User: The target is the chemotaxis protein CheX from a Leptospiraceae bacterium, and the binder is a nanobody. Structures and outcomes alike are computed here, so "better" and "worse" refer to predicted interface scores and not to measured affinities.
Target sequence: MKAEVINPFLNATTTVFQDLLKVPLVRGRMLLRSSPLPSHEVAIYLTLKGKHTGTVVYSMNFDAALKIAHRLVPSLKKEELINEYRDIIGEVSNMITGNALQIFIKQGTDLDLSVPMVLDIRTRKPEVHEVQTVCIYFYSRFGLLETLIAMK
Starting nanobody sequence: QVQLVESGGGLVQAGGSLRLSCAASGRGLDKYSFGWFRQAPGKEREIVGAISRDGGSTYYADSVRGRVTISRDYAQNTVYLQMNSLKPEDTAVYYCAARRGASVKYFGLEKFYQYWGQGTQVTVSS

In silico complex, binder last:
């Protein structure tokens, strides 16, 4: 597992929480998994291409996703947040993706990322492969954020 | 990285028209939506309008609805803002901005735009 892939995502995620959401993000445990299967209800999927190929997955519970969405669009009431949170989480995901790409370019690393896809895995289960995966946990006042980076 | 350069600003009489251009360069431009923002003296920067990655969706602020059109030339990687029936209150610096993603629902939030041009001045005289 290559630091040149892992570290840009760690930095991008922290930067977006600090600059966009205006909250600190505390990095927790890093561990290995056999697949990028998300553990929580709301998942964000990215495809990695270039020097490395693979998948990046973020996951969080539904309550955390609603808290983040409300932080970004505080005018929305709870019923509206339930209908809108995936689009809003999508924008957070786009910002993380853009920040990570800037870091790759600055480092001279030949990597590109897909546009993020946001899923509620309670209603749509993704197909995942067994592949060595690094799992990193982050914590904020919104809750736990699980980050899964799988590379072939 | 994406680089944006605006052009086409200038002095125009009220009731006139002006077309602004935003030349985009960089990797993966097909993954970006574009917005036009403006900032009048002493005011906050505000959305004018936005166009999705594939050009299929557009948005216009209420203050300019019916008077502006956003379009995109994929061959030249240029985003245009056609402004008609210009008013003195349209006087501002106009900025082109880019963000990743397809949704235009929250495109009025400038914090979601990662790349910005330096701006072009539009002055509308009475």
């Amino acid at each position: 597992m290559k630091a040149e892939v892992i570290n840009p995502f760690l930095n991008a995620t922290t930067t977006v929480f600090q600059d966009l959401l205006k909250v600190p993000l505390v990095r927790g445990r890093m561990l290995l998994r056999s697949s990028p299967l998300p553990s929580h209800e709301v998942a964000i999927y990215l495809t990695l291409k270039g020097k490395h190929t693979g998948t990046v997955v973020y996951s969080m519970n539904f309550d955390a996703a609603l808290k983040i969405a409300h932080r970004l669009v505080p005018s929305l009431k709870k019923e509206e947040l339930i209908n809108e949170y995936r689009d809003i989480i999508g924008e957070v995901s786009n910002m993380i993706t853009g920040n990570a790409l800037q870091i790759f370019i600055k480092q001279g690393t030949d990597l590109d990322l897909s546009v993020p896809m946001v899923l509620d895995i309670r209603t749509r289960k993704p197909e995942v492969h067994e592949v060595q995966t690094v799992c990193i946990y982050f914590y904020s006042r919104f809750g736990l954020l699980e980050t899964l980076i799988a590379m072939k | 990285q994406v680089q944006l350069v605006e052009s086409g600003g200038g002095l125009v009489q009220a009731g006139g028209s002006l077309r602004l251009s935003c030349a985009a360069s960089g990797r993966g431009l097909d993954k970006y939506s574009f917005g036009w923002f403006r900032q009048a003296p002493g005011k906050e920067r505000e959305i004018v309008g936005a166009i999705s990655r594939d050009g299929g969706s557009t948005y216009y602020a209420d203050s300019v609805r019916g008077r502006v059109t956003i379009s995109r030339d994929y061959a030249q990687n240029t985003v245009y803002l056609q402004m008609n029936s210009l008013k003195p209150e349209d006087t501002a610096v106009y900025y082109c901005a880019a963000r990743r993603g397809a949704s235009v629902k929250y495109f009025g939030l400038e914090k979601f735009y990662q790349y910005w041009g330096q701006g072009t001045q539009v002055t509308v005289s009475s």
The first step makes three swaps at once, K31S + R53K + Y106G, in CDR1, CDR2 and CDR3. How does it fare?

Model: It comes out behind in the prediction, so the starting design remains the incumbent. There, the binder's Lys31 forms a salt bridge with the target's Asp112 and rests on Val115, Arg53 also lies against Val115, and Tyr106 packs on Val73 and Ile88 while hydrogen-bonding to Glu84. The variant's interface isn't modelled reliably enough to read new contacts. Serine has no charge for Asp112 and glycine has no side chain to replace the tyrosine ring, so either loss may matter, but the three swaps can't be separated.

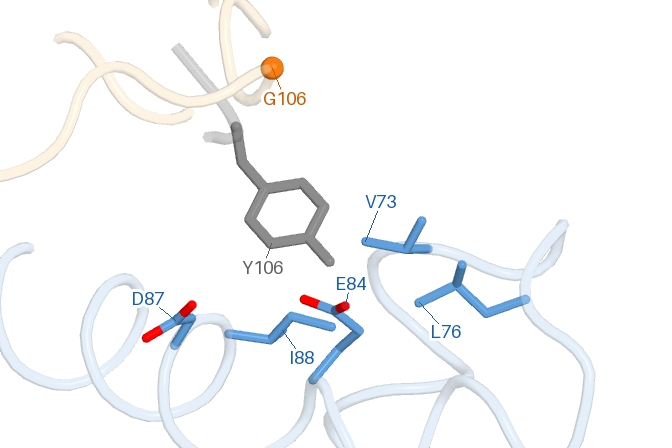
Y106G laid onto the earlier design's pose, with the old side chain in gray, the new one in orange and target residues Val73, Leu76, Glu84, Asp87 and Ile88 in blue. Each close-up shows one of several predicted models, with close polar atoms joined by dashes; some don't hold up in repeat predictions, and the text doesn't count them.

User: Next is R53W alone, in CDR2. Does a large aromatic ring do anything for the incumbent there?

Model: It is predicted to be tolerated, scoring about level with the incumbent, and it isn't carried forward. Arg53 packs on the target's Val115, whereas Trp53 holds no lasting contact with the target. Elsewhere, the binder's Lys105 picks up a salt bridge with Asp87. Losing the Val115 contact at so little cost suggests that Arg53 contributes little.

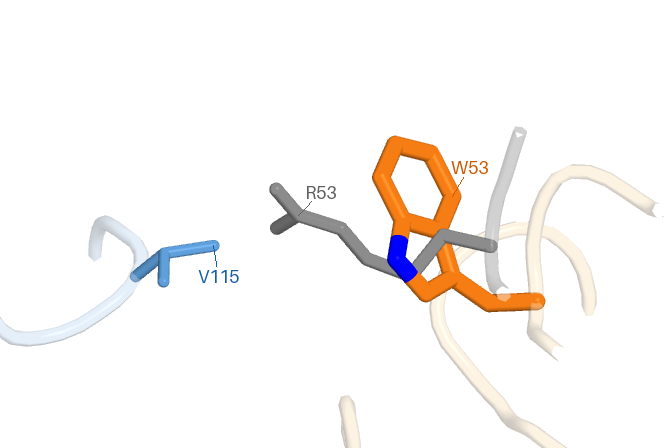
R53W in CDR2, shown with target residue Val115.

User: What about K31Y + F112V, one swap in CDR1 and one in CDR3?

Model: The pair is predicted to destabilize the complex, and the incumbent stays. Lys31 gives up its charge, and with it the means to pair with the target's Asp112. Phe112, which sits against Leu20, Leu72 and Glu91, becomes the much smaller valine. The new contacts can't be read with any certainty. Less hydrophobic surface at 112 is a plausible cause, but so is the lost charge at 31, and this step doesn't tell them apart.

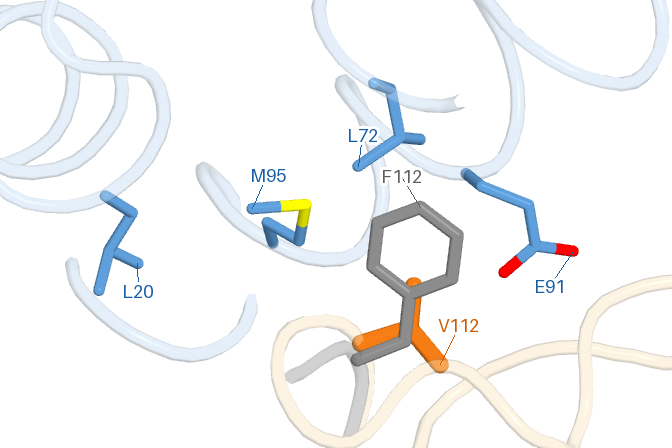
F112V in CDR3, shown with target residues Leu20, Leu72, Glu91 and Met95.

User: Now R53V + Y106I + K111R, again on the starting design. Two of these put in aliphatic side chains, and the third keeps a positive charge.

Model: By the score, this triple is inferior to the incumbent. Tyr106 is the residue that packs on Val73 and Ile88 and hydrogen-bonds to Glu84. Isoleucine could still offer grease, but it has no polar group to keep that hydrogen bond, which may be part of the problem. Arg53 loses its place on Val115, and Lys111, which lies on Leu20, becomes a bulkier arginine. Since the variant's pose is uncertain, the blame can't be assigned to any one swap.

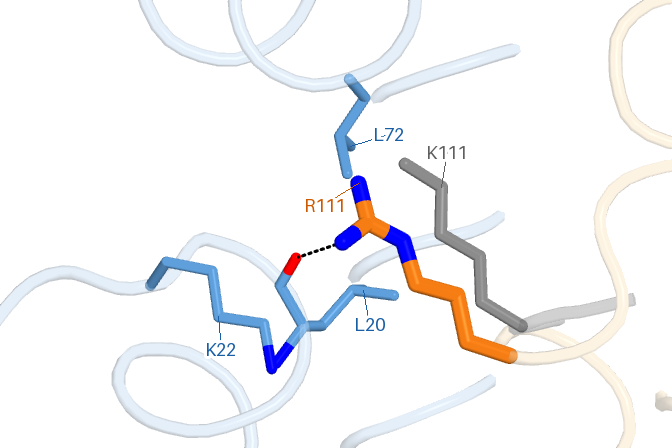
K111R in CDR3, shown with target residues Leu20, Lys22 and Leu72.

User: K105H comes alone, in CDR3. Is histidine an adequate stand-in for lysine?

Model: Not according to the prediction, which finds the swap damaging; the incumbent is unchanged. Lys105 packs along the target's Glu84 and forms a salt bridge with it. Histidine is shorter and mostly uncharged at neutral pH, so it is probably a weaker partner for that acid. The model doesn't settle where His105 goes, so this remains an inference.

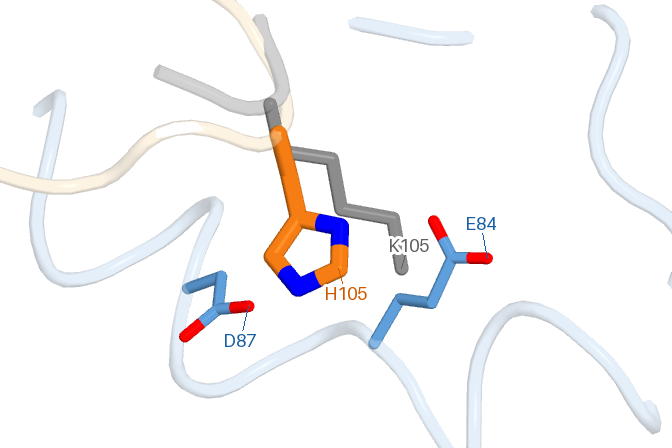
K105H in CDR3, shown with target residues Glu84 and Asp87.

User: K111I, also alone, trades a long charged side chain for a hydrophobic one. What happens?

Model: It comes out behind the incumbent and is dropped. That isn't obvious from the contacts: Lys111 packs on the target's Leu20, a neighbor that isoleucine might be expected to suit. The variant's own contacts are too uncertain to explain the result. One possibility is that lysine's length or charge matters here beyond its contact with Leu20.

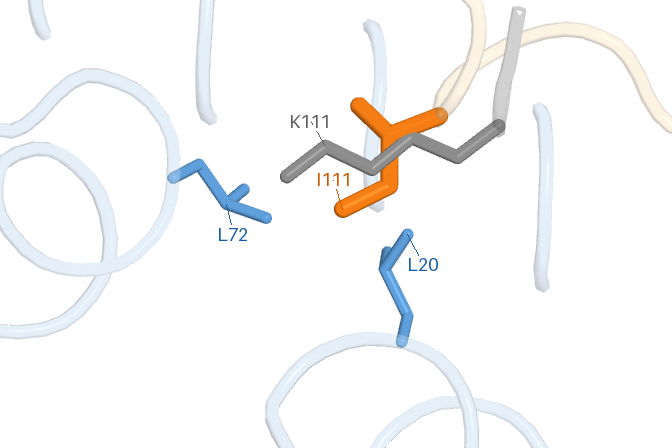
K111I in CDR3, shown with target residues Leu20 and Leu72.

User: Then A102S, a small change in CDR3. Does adding a hydroxyl matter?

Model: Hardly at all: the score is about the same, and the incumbent stays. Ala102 has no steady contact with the target, and Ser102 only grazes Asn94. With so little gained or lost at the interface, a neutral result is unsurprising.

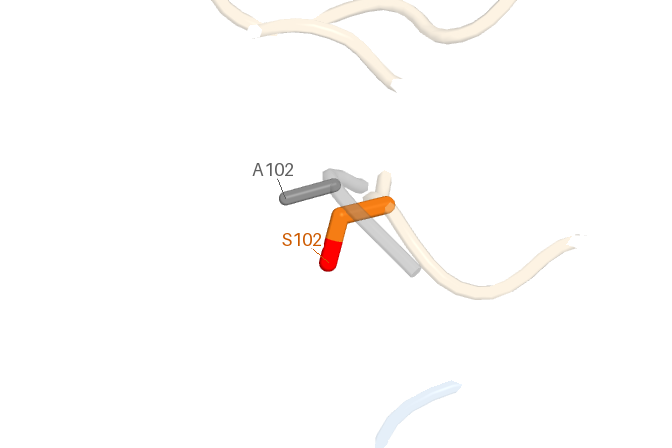
A102S in CDR3, where no target residue is close enough to be drawn.

User: Q114L, near the end of CDR3, replaces a polar side chain with a greasy one. Is that an improvement?

Model: Yes, it is predicted to be advantageous, and the design with Leu114 becomes the incumbent. Gln114 makes only light contact with the target's Gly98 and Asn99. Leu114 packs firmly on Gly98 and Gln102. A hydrophobic side chain probably gains more than glutamine does from being buried against this helix.

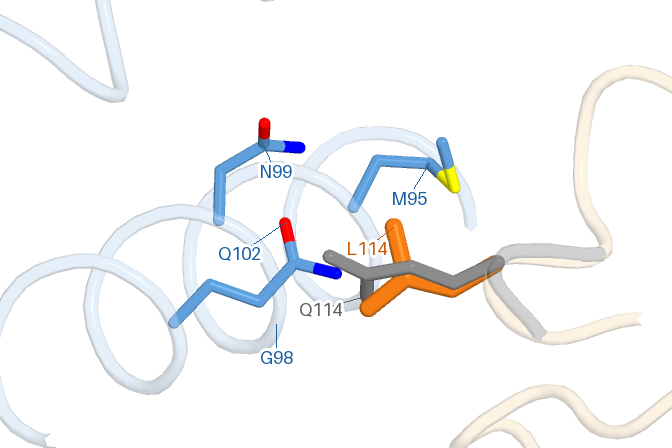
Q114L in CDR3, shown with target residues Met95, Gly98, Asn99 and Gln102.

User: On top of Leu114, the next step makes R99K + S103Y + V104T, all in CDR3. How does the trio do?

Model: It is superior by the score, and all three swaps are carried forward. Lys99 keeps the salt bridge that Arg99 made with the target's Glu91. Ser103 only brushes Glu91, while Tyr103 packs on Asp87. Position 104 has no steady target contact before or after. The larger tyrosine is the clearest change at the interface, so it may account for the gain, but no variant tests it separately.

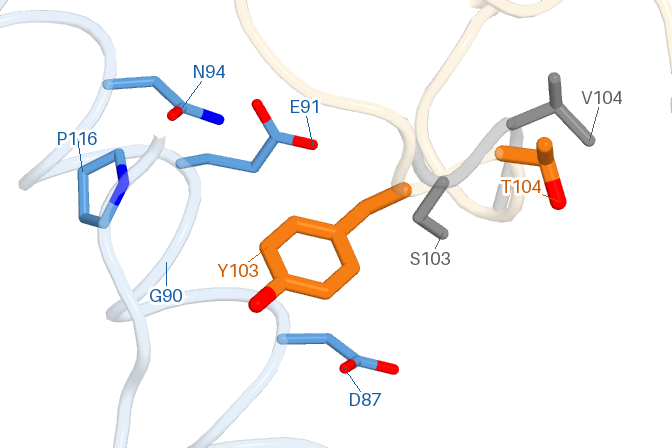
S103Y + V104T in CDR3, shown with target residues Asp87, Gly90, Glu91, Asn94 and Pro116.

User: F112H keeps a ring at position 112 but makes it polar. Is that enough?

Model: No, it is predicted to be strongly damaging, falling far behind the incumbent. Phe112 packs on Leu20, Leu72 and Glu91; His112 leaves all three and sits against Met95 instead. Other contacts go too: the hydrogen bond from Arg100's backbone to Asn94, the one from Lys111's side chain to the backbone of Leu72, and Leu114's packing on Met95. Histidine is likely too polar to replace phenylalanine beside two leucines.

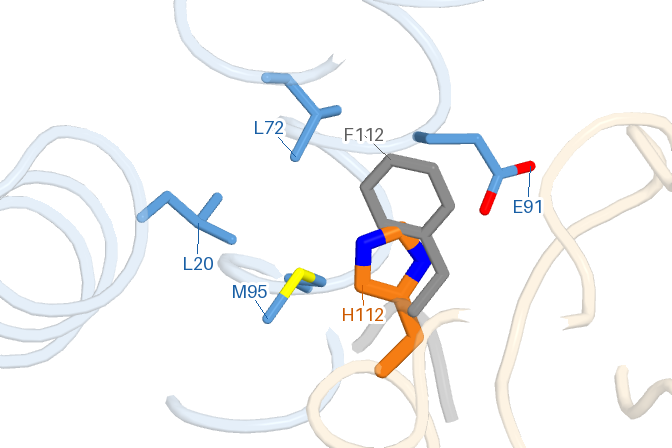
F112H in CDR3, shown with target residues Leu20, Leu72, Glu91 and Met95.

User: Y106P + F112N + L114R changes three CDR3 contact residues together. What does the prediction say?

Model: It puts this variant far behind, and the incumbent holds. Tyr106 loses its ring and its means of hydrogen-bonding to Glu84, Phe112 becomes a small polar residue, and Leu114, which packs on Met95, Gly98 and Gln102, becomes a charged one. Losing hydrophobic surface at both 112 and 114 is a reasonable suspect. Still, the new pose is unreliable and the three effects can't be divided.

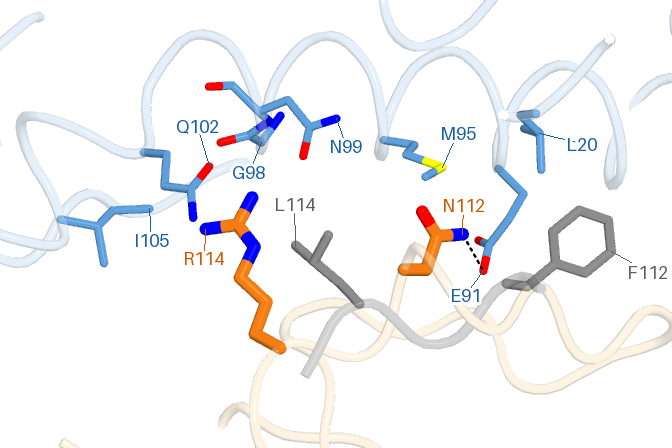
F112N + L114R in CDR3, shown with target residues Leu20, Glu91, Met95, Gly98, Asn99, Gln102 and Ile105.

User: G108H is a single swap in CDR3, from no side chain to a sizeable one. Does it help or hurt?

Model: It helps: the swap is predicted to stabilize the complex, and His108 joins the incumbent. Yet neither Gly108 nor His108 has a steady contact with the target. What changes is nearby, where Tyr103's side chain gains a hydrogen bond to the backbone of Val118 and Lys105 now packs on Asp87. The benefit may therefore be indirect, but the contacts don't show how His108 would bring it about.

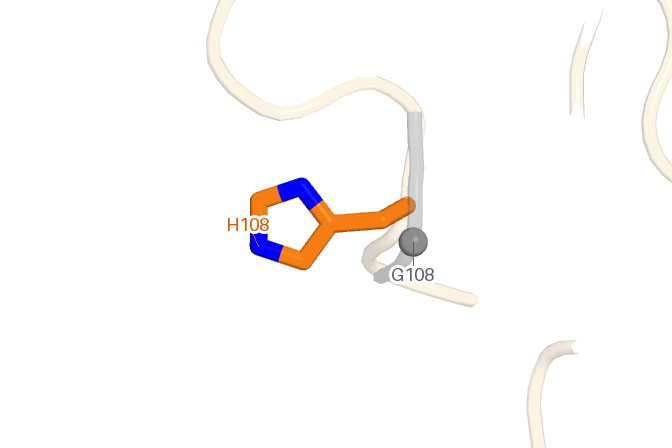
G108H in CDR3, where no target residue is close enough to be drawn.

User: L114G strips the side chain from position 114. How much does the incumbent depend on it?

Model: Heavily, it seems, since the glycine variant ranks far behind and is rejected. Leu114 packs on Met95, Gly98 and Gln102, while Gly114 merely touches Met95. With only this residue changed, the result points to the leucine side chain itself as important to the predicted interface.

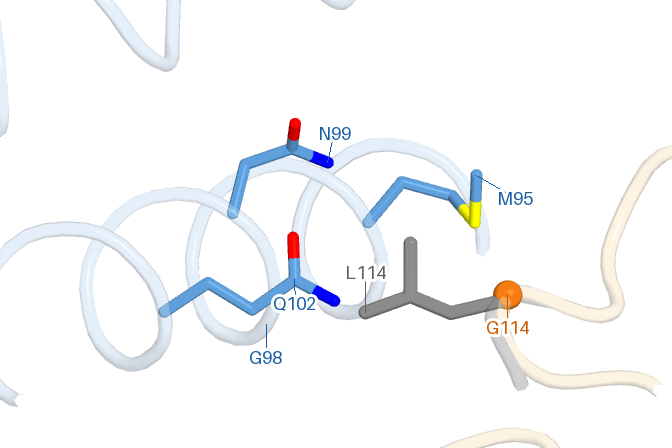
L114G in CDR3, shown with target residues Met95, Gly98, Asn99 and Gln102.

User: R53W returns, this time joined by A102E. What does the pair do to the current incumbent?

Model: The pair comes out ahead in the prediction and is carried forward. Arg53 is only grazing Val115 by now, and Trp53 has no steady contact. Glu102 packs on Val115, which Ala102 barely reaches. Tyr103 adds a backbone hydrogen bond to Asn94 and packing on Met117, and Tyr106 packs on Glu91. There are losses as well: the salt bridges from Arg27 to Asp110 and from Lys31 to Asp112, and Arg100's packing on Thr97. The new contacts around Tyr103 may outweigh these, but the two swaps' shares remain unknown.

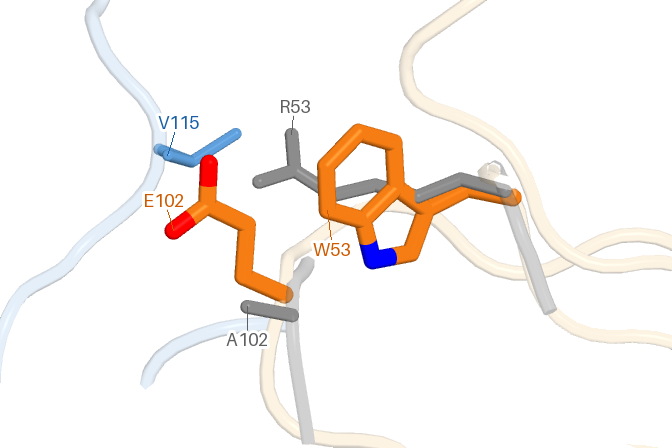
R53W + A102E, shown with target residue Val115.

User: L114I keeps position 114 hydrophobic and only changes its shape. Is it equivalent?

Model: No, it is inferior by the score, so Leu114 stays. Ile114 still packs on Met95 and Gly98 but loses Gln102, and the salt bridge between Lys31 and Asp112 reappears without rescuing the result. The two side chains are equally greasy, so the difference probably lies in shape, with leucine the better fit.

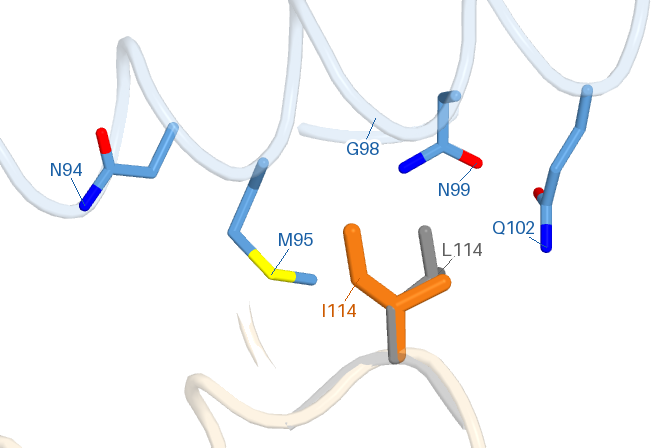
L114I in CDR3, shown with target residues Asn94, Met95, Gly98, Asn99 and Gln102.

User: Which design is the overall best, then?

Model: It is the incumbent carrying R53W + R99K + A102E + S103Y + V104T + G108H + Q114L, predicted to be far better than the start.
Final nanobody sequence: QVQLVESGGGLVQAGGSLRLSCAASGRGLDKYSFGWFRQAPGKEREIVGAISWDGGSTYYADSVRGRVTISRDYAQNTVYLQMNSLKPEDTAVYYCAAKRGEYTKYFHLEKFYLYWGQGTQVTVSS

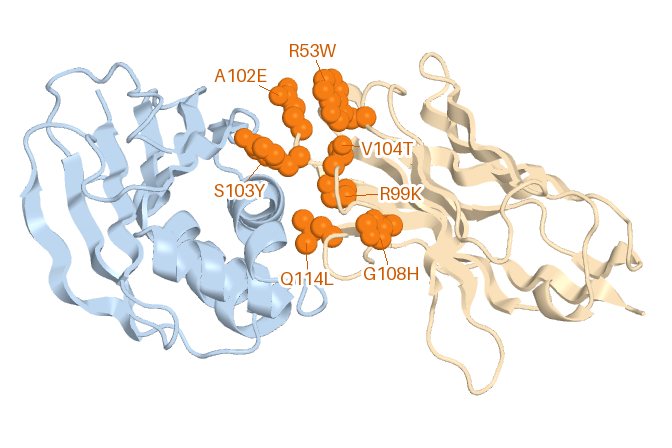
The whole final complex, with the target in pale blue, the binder in pale orange and the side chains that differ from the start as orange spheres.

User: What does this target want from a binder?

Model: The predictions favor a CDR3 that combines grease with well-placed charge. Leucine at 114 is the best-supported choice: it packs on Met95, Gly98 and Gln102, and glutamine, isoleucine and glycine all score lower. Phenylalanine at 112 suits Leu20, Leu72 and Glu91; histidine is strongly disfavored, while valine and asparagine fail only in combinations.

Around the target's acids, keep lysine at 105 for Glu84, since histidine does worse. A positive charge at 99 pairs with Glu91, as either arginine or lysine. Lysine at 111 is preferred to isoleucine; arginine there is tested only within a losing triple. Tyrosine at 106 combines packing on Val73 and Ile88 with a hydrogen bond to Glu84, and every variant that removes it loses, though always alongside other swaps.

Tyrosine at 103 and glutamate at 102 arrive in winning groups, so their individual value is likely but unproven. Histidine at 108 helps by itself, for reasons the contacts leave open. Position 53 tolerates tryptophan, and the salt bridge from Lys31 to Asp112 seems dispensable, as the best design lacks it. Above all, avoid shrinking or adding polarity at 112 and 114.